Client: Which surface of aldoketomutase does this minibinder cover? The target sequence is: MAKAIHTMIRVLDEGKSVSFYDQAFGLKIAERIDFESFTLVYLRNDEADFEVELTINKGRTEPYDLGDGYGHLAFVVDELDAEHARFTGLGFKVGKLVDFKNGDVQVARFFFVEDPDGYKIEVIQHGGRYV
The starting design is: QHFSERDKRRLAANLVAVLSNAAENRKEQGLEELSEEEERKLARLLFKYRVRQLERRSRRRGNGKRFTEEEAEEIFEAAMKYFLKRLRQ

Backbone model:
Amino acid sequence: MAKAIHTMIRVLDEGKSVSFYDQAFGLKIAERIDFESFTLVYLRNDEADFEVELTINKGRTEPYDLGDGYGHLAFVVDELDAEHARFTGLGFKVGKLVDFKNGDVQVARFFFVEDPDGYKIEVIQHGGRYV
Amino acid sequence: QHFSERDKRRLAANLVAVLSNAAENRKEQGLEELSEEEERKLARLLFKYRVRQLERRSRRRGNGKRFTEEEAEEIFEAAMKYFLKRLRQ
Repeated sequence: MAKAIHTMIRVLDEGKSVSFYDQAFGLKIAERIDFESFTLVYLRNDEADFEVELTINKGRTEPYDLGDGYGHLAFVVDELDAEHARFTGLGFKVGKLVDFKNGDVQVARFFFVEDPDGYKIEVIQHGGRYV
Repeated sequence: QHFSERDKRRLAANLVAVLSNAAENRKEQGLEELSEEEERKLARLLFKYRVRQLERRSRRRGNGKRFTEEEAEEIFEAAMKYFLKRLRQ
């Protein structure tokens, strides 16, 4: 039996990332562990036990190369259009609202937002298999 | 079951801080300033989101605290009055 407990991303600025995930998704610091050469910050909200793990390498100033094989983290939200407007008003980099269909069947409604380091995050309308 | 006066002050302060940061971010990006009417519409979205967060957290803790409509409106208008006054400077 296995349980997914977090995903990790490397970020340049702890404060910017903590602020972004708080404002965007209500994630709060659940644990912070400070090592000599790096810091780990675990972010969670009350909706799930799953966490975002931030790794901050001390002394690094150059942006990370995200590559072409990385996917994205996804969050479900109750009111997608309101969230899109809210993210836009917060000044985040948001993509357009997308109606994703297979033939005549709607599969999902979503948009992407970028975090401070350029990681794209999918924001999906709650419903169907996305719960 | 009601939120404390401290909770109410924190909610108002949070709204002001988020609105101010968003306005600064728009300016830094070279985007047009929002009108006072547009700022108020944005503030309603931000406020609704934050109130839902607080009430959901209270329910998960077993308390079920809620803001009355009157309390919420008072908090919102106080925060907006303060924020809009700063914008006119």

Consultant: It lies across two target helices and the neighbouring loops. One helix includes Q23 and F25, while the other runs through A82, R86 and L90 into a loop at G91. Acidic loop residues D46, E47 and E79 border the patch, which the binder faces with its first and second helices. The structures and binding effects here all come from computation, not from measurement.

Client: What happens with L46→Y/K48→R in the binder?

Consultant: The pair is predicted to destabilize the complex. In the second helix, L46 rests against target R86 and L90, and K48 forms a salt bridge with target E79. The variant has no reliable pose. Tyrosine may be too bulky here, but either substitution could be responsible, and the starting sequence remains the working design.

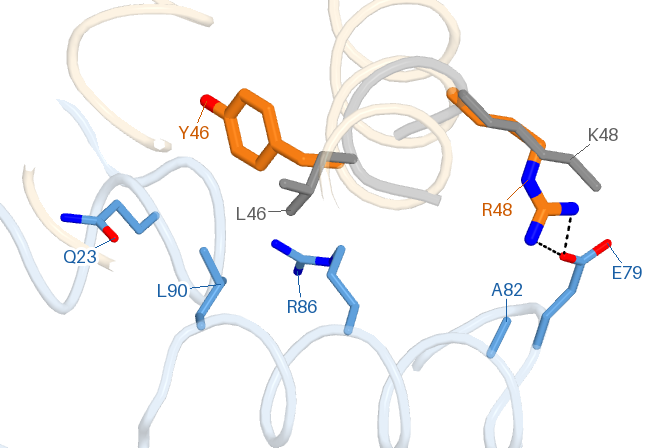
L46→Y/K48→R near target E79, R86 and L90, with old side chains in gray, new ones in orange and target residues in blue. Each close-up shows one of several predicted models, with close polar atoms joined by dashes; only those that persist from model to model count as bonds in the text.

Client: And R52→K?

Consultant: Predicted affinity is essentially unchanged. Both side chains reach from the second helix to form a salt bridge with target E79, so either positive group seems adequate. R52 stays.

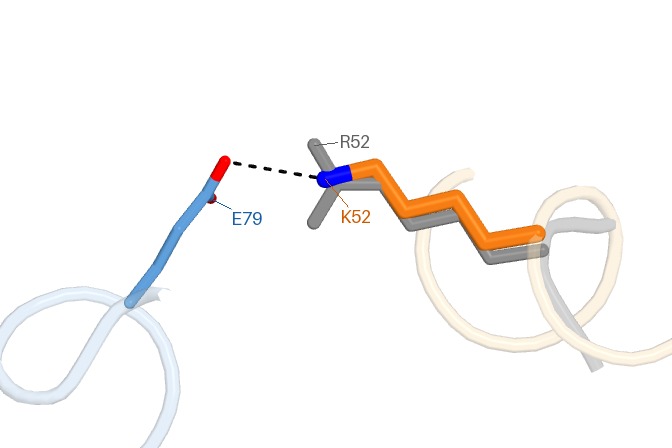
R52→K beside target E79.

Client: What does Y49→F do?

Consultant: It is predicted to stabilize the complex greatly. Y49, in the second helix, lies against target E83 and R86. Phenylalanine keeps R86 but trades E83 for F25, and binder Q53 gains a hydrogen bond to the backbone of target G26. Without its hydroxyl, the ring probably settles into a more nonpolar spot between the two target helices. F49 enters the working design.

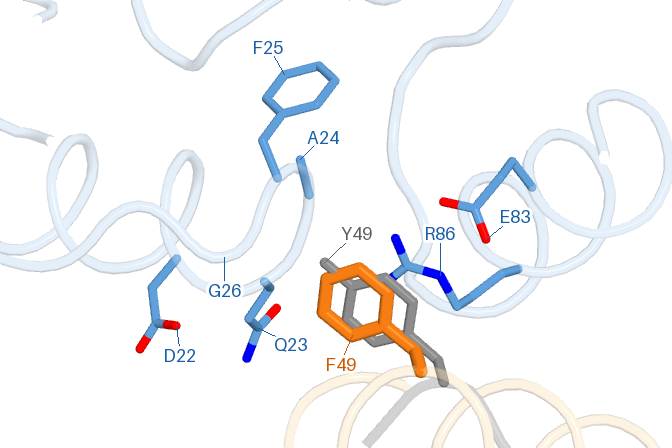
Y49→F with target F25, G26, E83 and R86.

Client: How about R57→L?

Consultant: That is expected to hurt. Farther along the second helix, R57 both lies against target D46 and pairs with its charge, whereas leucine only grazes it. A short, branched hydrocarbon probably leaves this acidic loop poorly engaged, so R57 is kept.

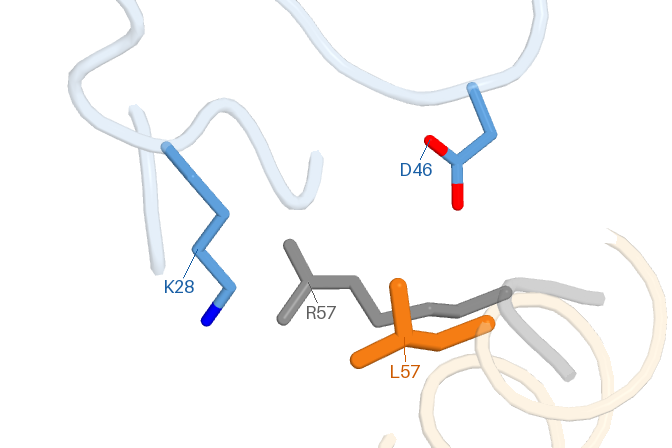
R57→L near target K28 and D46.

Client: What about R26→N?

Consultant: Expect a large reduction in affinity. R26, in the first helix, hydrogen-bonds to the backbone of target G89, and with asparagine the binder cannot be placed with confidence. Backbone carbonyls at the end of a helix suit a long, positive hydrogen-bond donor, and asparagine may lack the reach and the charge. R26 remains.

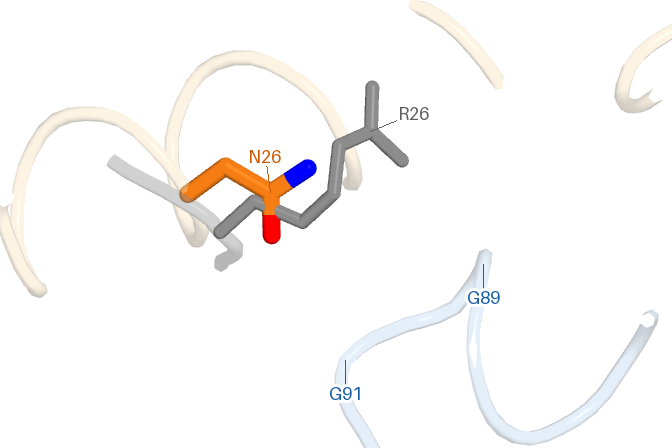
R26→N near target G89 and G91.

Client: How does Q29→E/L45→F fare?

Consultant: This variant is predicted to destabilize the complex severely. Q29 in the first helix hydrogen-bonds to the backbone of target G91, while L45 in the second sits on A82, A85 and R86. No dependable pose emerges afterwards. Glutamate cannot donate a hydrogen bond to a carbonyl, and phenylalanine might crowd the helix surface, but their effects cannot be separated. Neither is adopted.

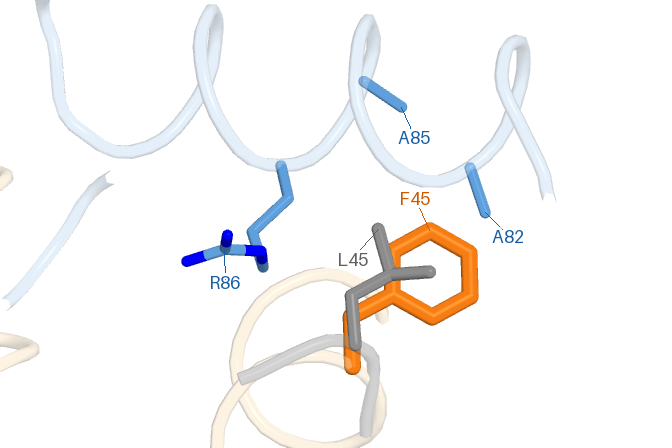
L45→F beside target A82, A85 and R86.

Client: And F49→D?

Consultant: It is expected to hurt badly. The ring that meets target F25 and R86 is gone, and the binder's position becomes uncertain. Aspartate could in principle pair with arginine, but this site appears to need nonpolar surface, and burying a charge is costly. F49 stays.

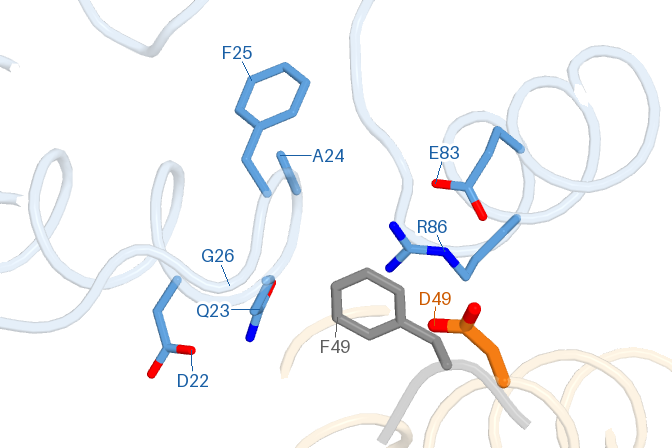
F49→D with target F25, G26, E83 and R86.

Client: What comes of F49→Y/R52→Y?

Consultant: Affinity is expected to fall sharply. Y49 shifts from target F25 back to E83, and Y52 replaces the E79 salt bridge with a hydrogen bond to target D78. Binder L45 also loses its contact with R86, Q53 its bond to G26, and R60 its packing against D46. Undoing Y49→F probably explains much of this, leaving the share of Y52 unknown. The working design is unchanged.

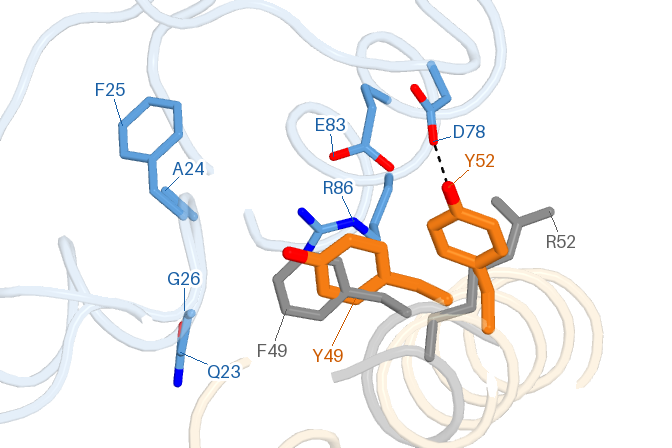
F49→Y/R52→Y near target F25, D78, E83 and R86.

Client: What is the prediction for Q29→R?

Consultant: It is expected to enhance affinity. Glutamine hydrogen-bonds to the backbone of target G91, while arginine bonds to the backbone of F92 and lies along K93. Its length and additional donors plausibly let it engage more of this loop, despite the lysine's like charge. R29 is carried forward.

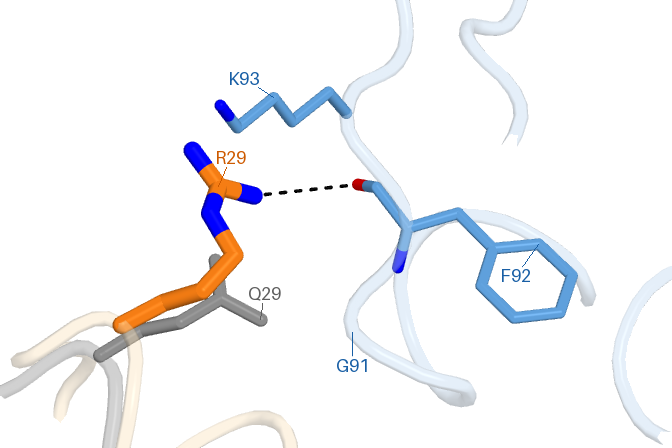
Q29→R beside target G91, F92 and K93.

Client: And A13→E/L46→I?

Consultant: Together they are expected to help. Position 13, in the first helix, makes no lasting target contact with either residue, and I46 meets target R86 and L90 just as leucine does. The contacts therefore don't explain the gain. Isoleucine might fit more snugly, or glutamate might favor the binder's own helix, but neither can be credited alone. Both join the working design.

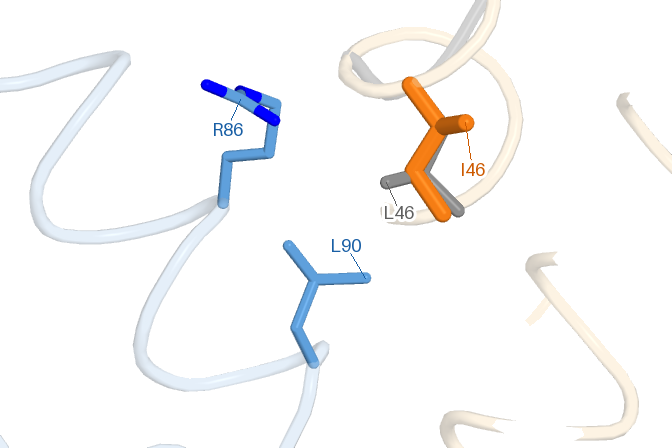
L46→I against target R86 and L90.

Client: What does A43→G change?

Consultant: The predicted effect is negligible. Neither residue at this second-helix position holds a contact with the target. Glycine generally weakens helices, but no penalty is apparent here. A43 is retained.

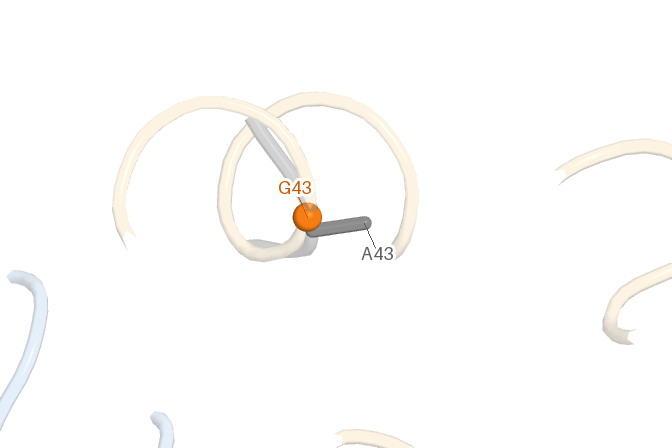
A43→G, with no target residue near enough to be drawn.

Client: How about A17→S?

Consultant: It is expected neither to help nor to hurt. This first-helix position has no persistent target contact before or after, so the added hydroxyl apparently finds no partner across the interface. The working design keeps A17.

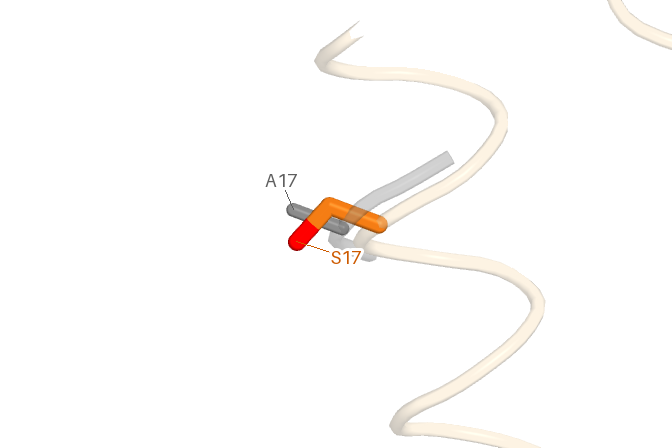
A17→S, with no target residue within drawing range.

Client: What happens with L42→F/I46→L?

Consultant: The combination is expected to reduce affinity. L42, in the second helix, touches target G89, and phenylalanine spreads onto R86 and L90 too. Position 46 keeps its partners, but binder F49 loses a contact with target G26. The larger ring may nudge the helix out of place, or the return to leucine may matter. Touching more of the target is no guarantee of a better design, and both substitutions are dropped.

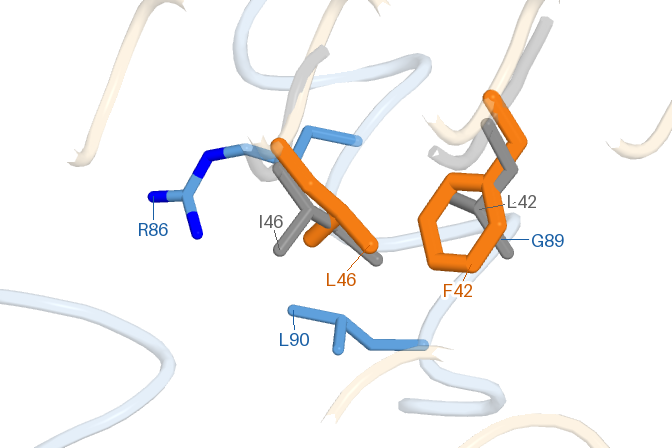
L42→F/I46→L with target R86, G89 and L90.

Client: And R26→F/K48→D?

Consultant: Strong destabilization of the complex is predicted. F26 lies against target G89 and G91, but its ring cannot supply arginine's hydrogen bond to the backbone. D48 gives up the salt bridge to target E79, and binder R52 loses its bridge to E79 as well. A missing donor and an acid placed near another acid could both contribute, so R26 and K48 stay.

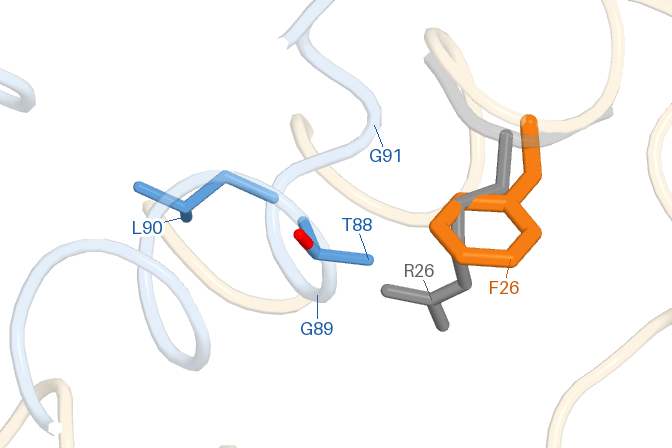
R26→F near target G89, L90 and G91.

Client: What about V18→S?

Consultant: Expected affinity stays about level. V18, in the first helix, only brushes target Q23 and L90. Serine hydrogen-bonds to Q23, and binder R50 gains a salt bridge and a backbone hydrogen bond with target D22. These polar contacts may only repay the cost of displacing water. V18 is kept.

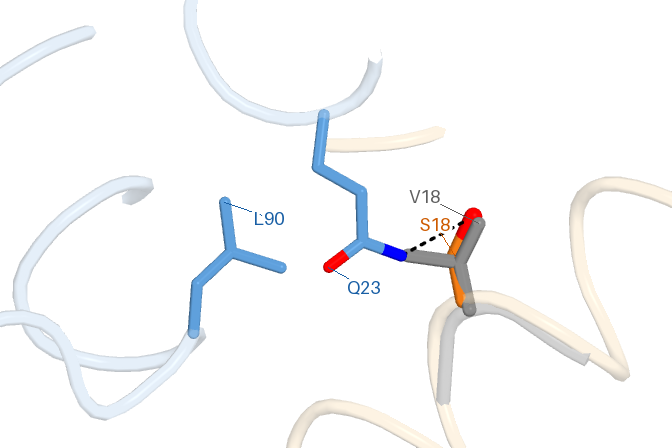
V18→S near target Q23 and L90.

Client: How does R52→N/R57→M do?

Consultant: The complex is predicted to be about as stable as before. N52 has no regular target contact, so its bridge to E79 is lost. M57 still lies against target D46, and binder R61 now supplies a salt bridge to that residue. This suggests that neighbours can compensate, and that methionine's reach preserves packing that leucine cannot. With no gain, both arginines stay.

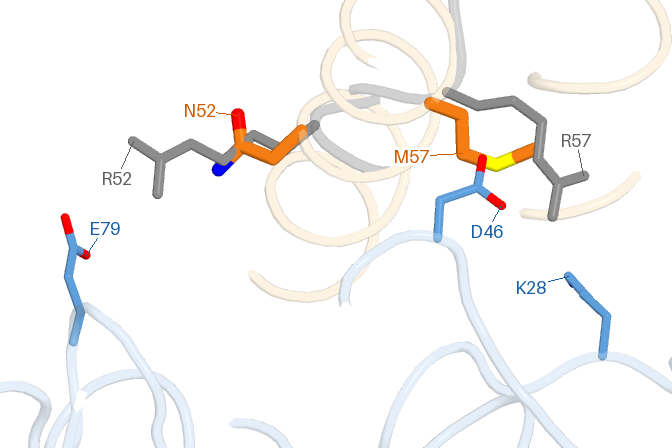
R52→N/R57→M near target K28, D46 and E79.

Client: And R52→K on the present working design?

Consultant: Again, no appreciable change in affinity is expected. Lysine maintains the salt bridge to target E79, so the two residues still look interchangeable here. R52 remains.

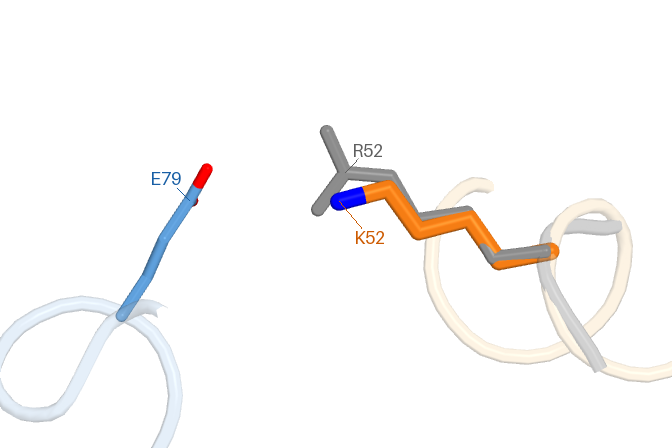
R52→K next to target E79.

Client: Which design comes out best overall?

Consultant: The one carrying A13→E/Q29→R/L46→I/Y49→F, which has a confidently modelled interface and is predicted to bind far more strongly than the start. Its sequence is: QHFSERDKRRLAENLVAVLSNAAENRKERGLEELSEEEERKLARLIFKFRVRQLERRSRRRGNGKRFTEEEAEEIFEAAMKYFLKRLRQ

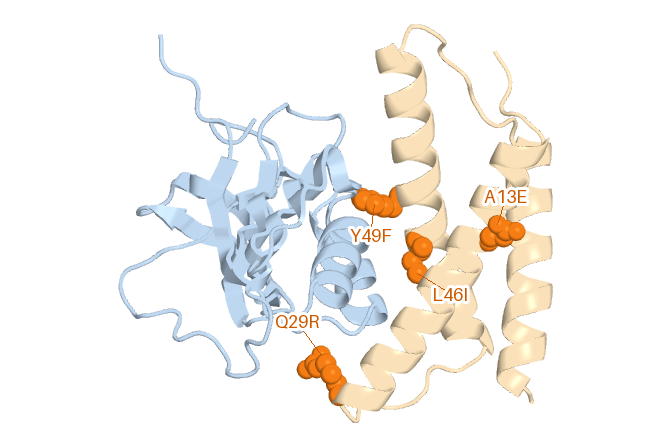
The whole final complex, with the target in pale blue, the binder in pale orange and side chains that differ from the start as orange spheres.

Client: So what does this target want from a binder?

Consultant: The predictions favor a nonpolar centre with positive side chains around it. The clearest preference is phenylalanine at binder position 49, against target F25, G26 and R86, with binder Q53 bonding to the G26 backbone. Tyrosine and aspartate both do much worse there. Binder L42, L45 and I46 cover the target helix from A82 to L90. Variants with aromatics at those positions all fare worse, though each carries a second substitution.

Where that target helix ends, the predictions favor long hydrogen-bond donors: arginines at binder positions 26 and 29, reaching the backbone of G89, G91 and F92. Shortening position 26 to asparagine is strongly disfavored.

Along the acidic border, binder K48 and R52 pair with target E79, R56 with E47, and R57 with D46. This edge looks more forgiving, since lysine serves at 52 and the bridges at 52 and 57 can be given up when R61 steps in. Leucine at 57 is best avoided, and acids at 29 or 48 are suspect, although they appear only in pairs of substitutions. The small changes at binder positions 17, 18 and 43 make little predicted difference.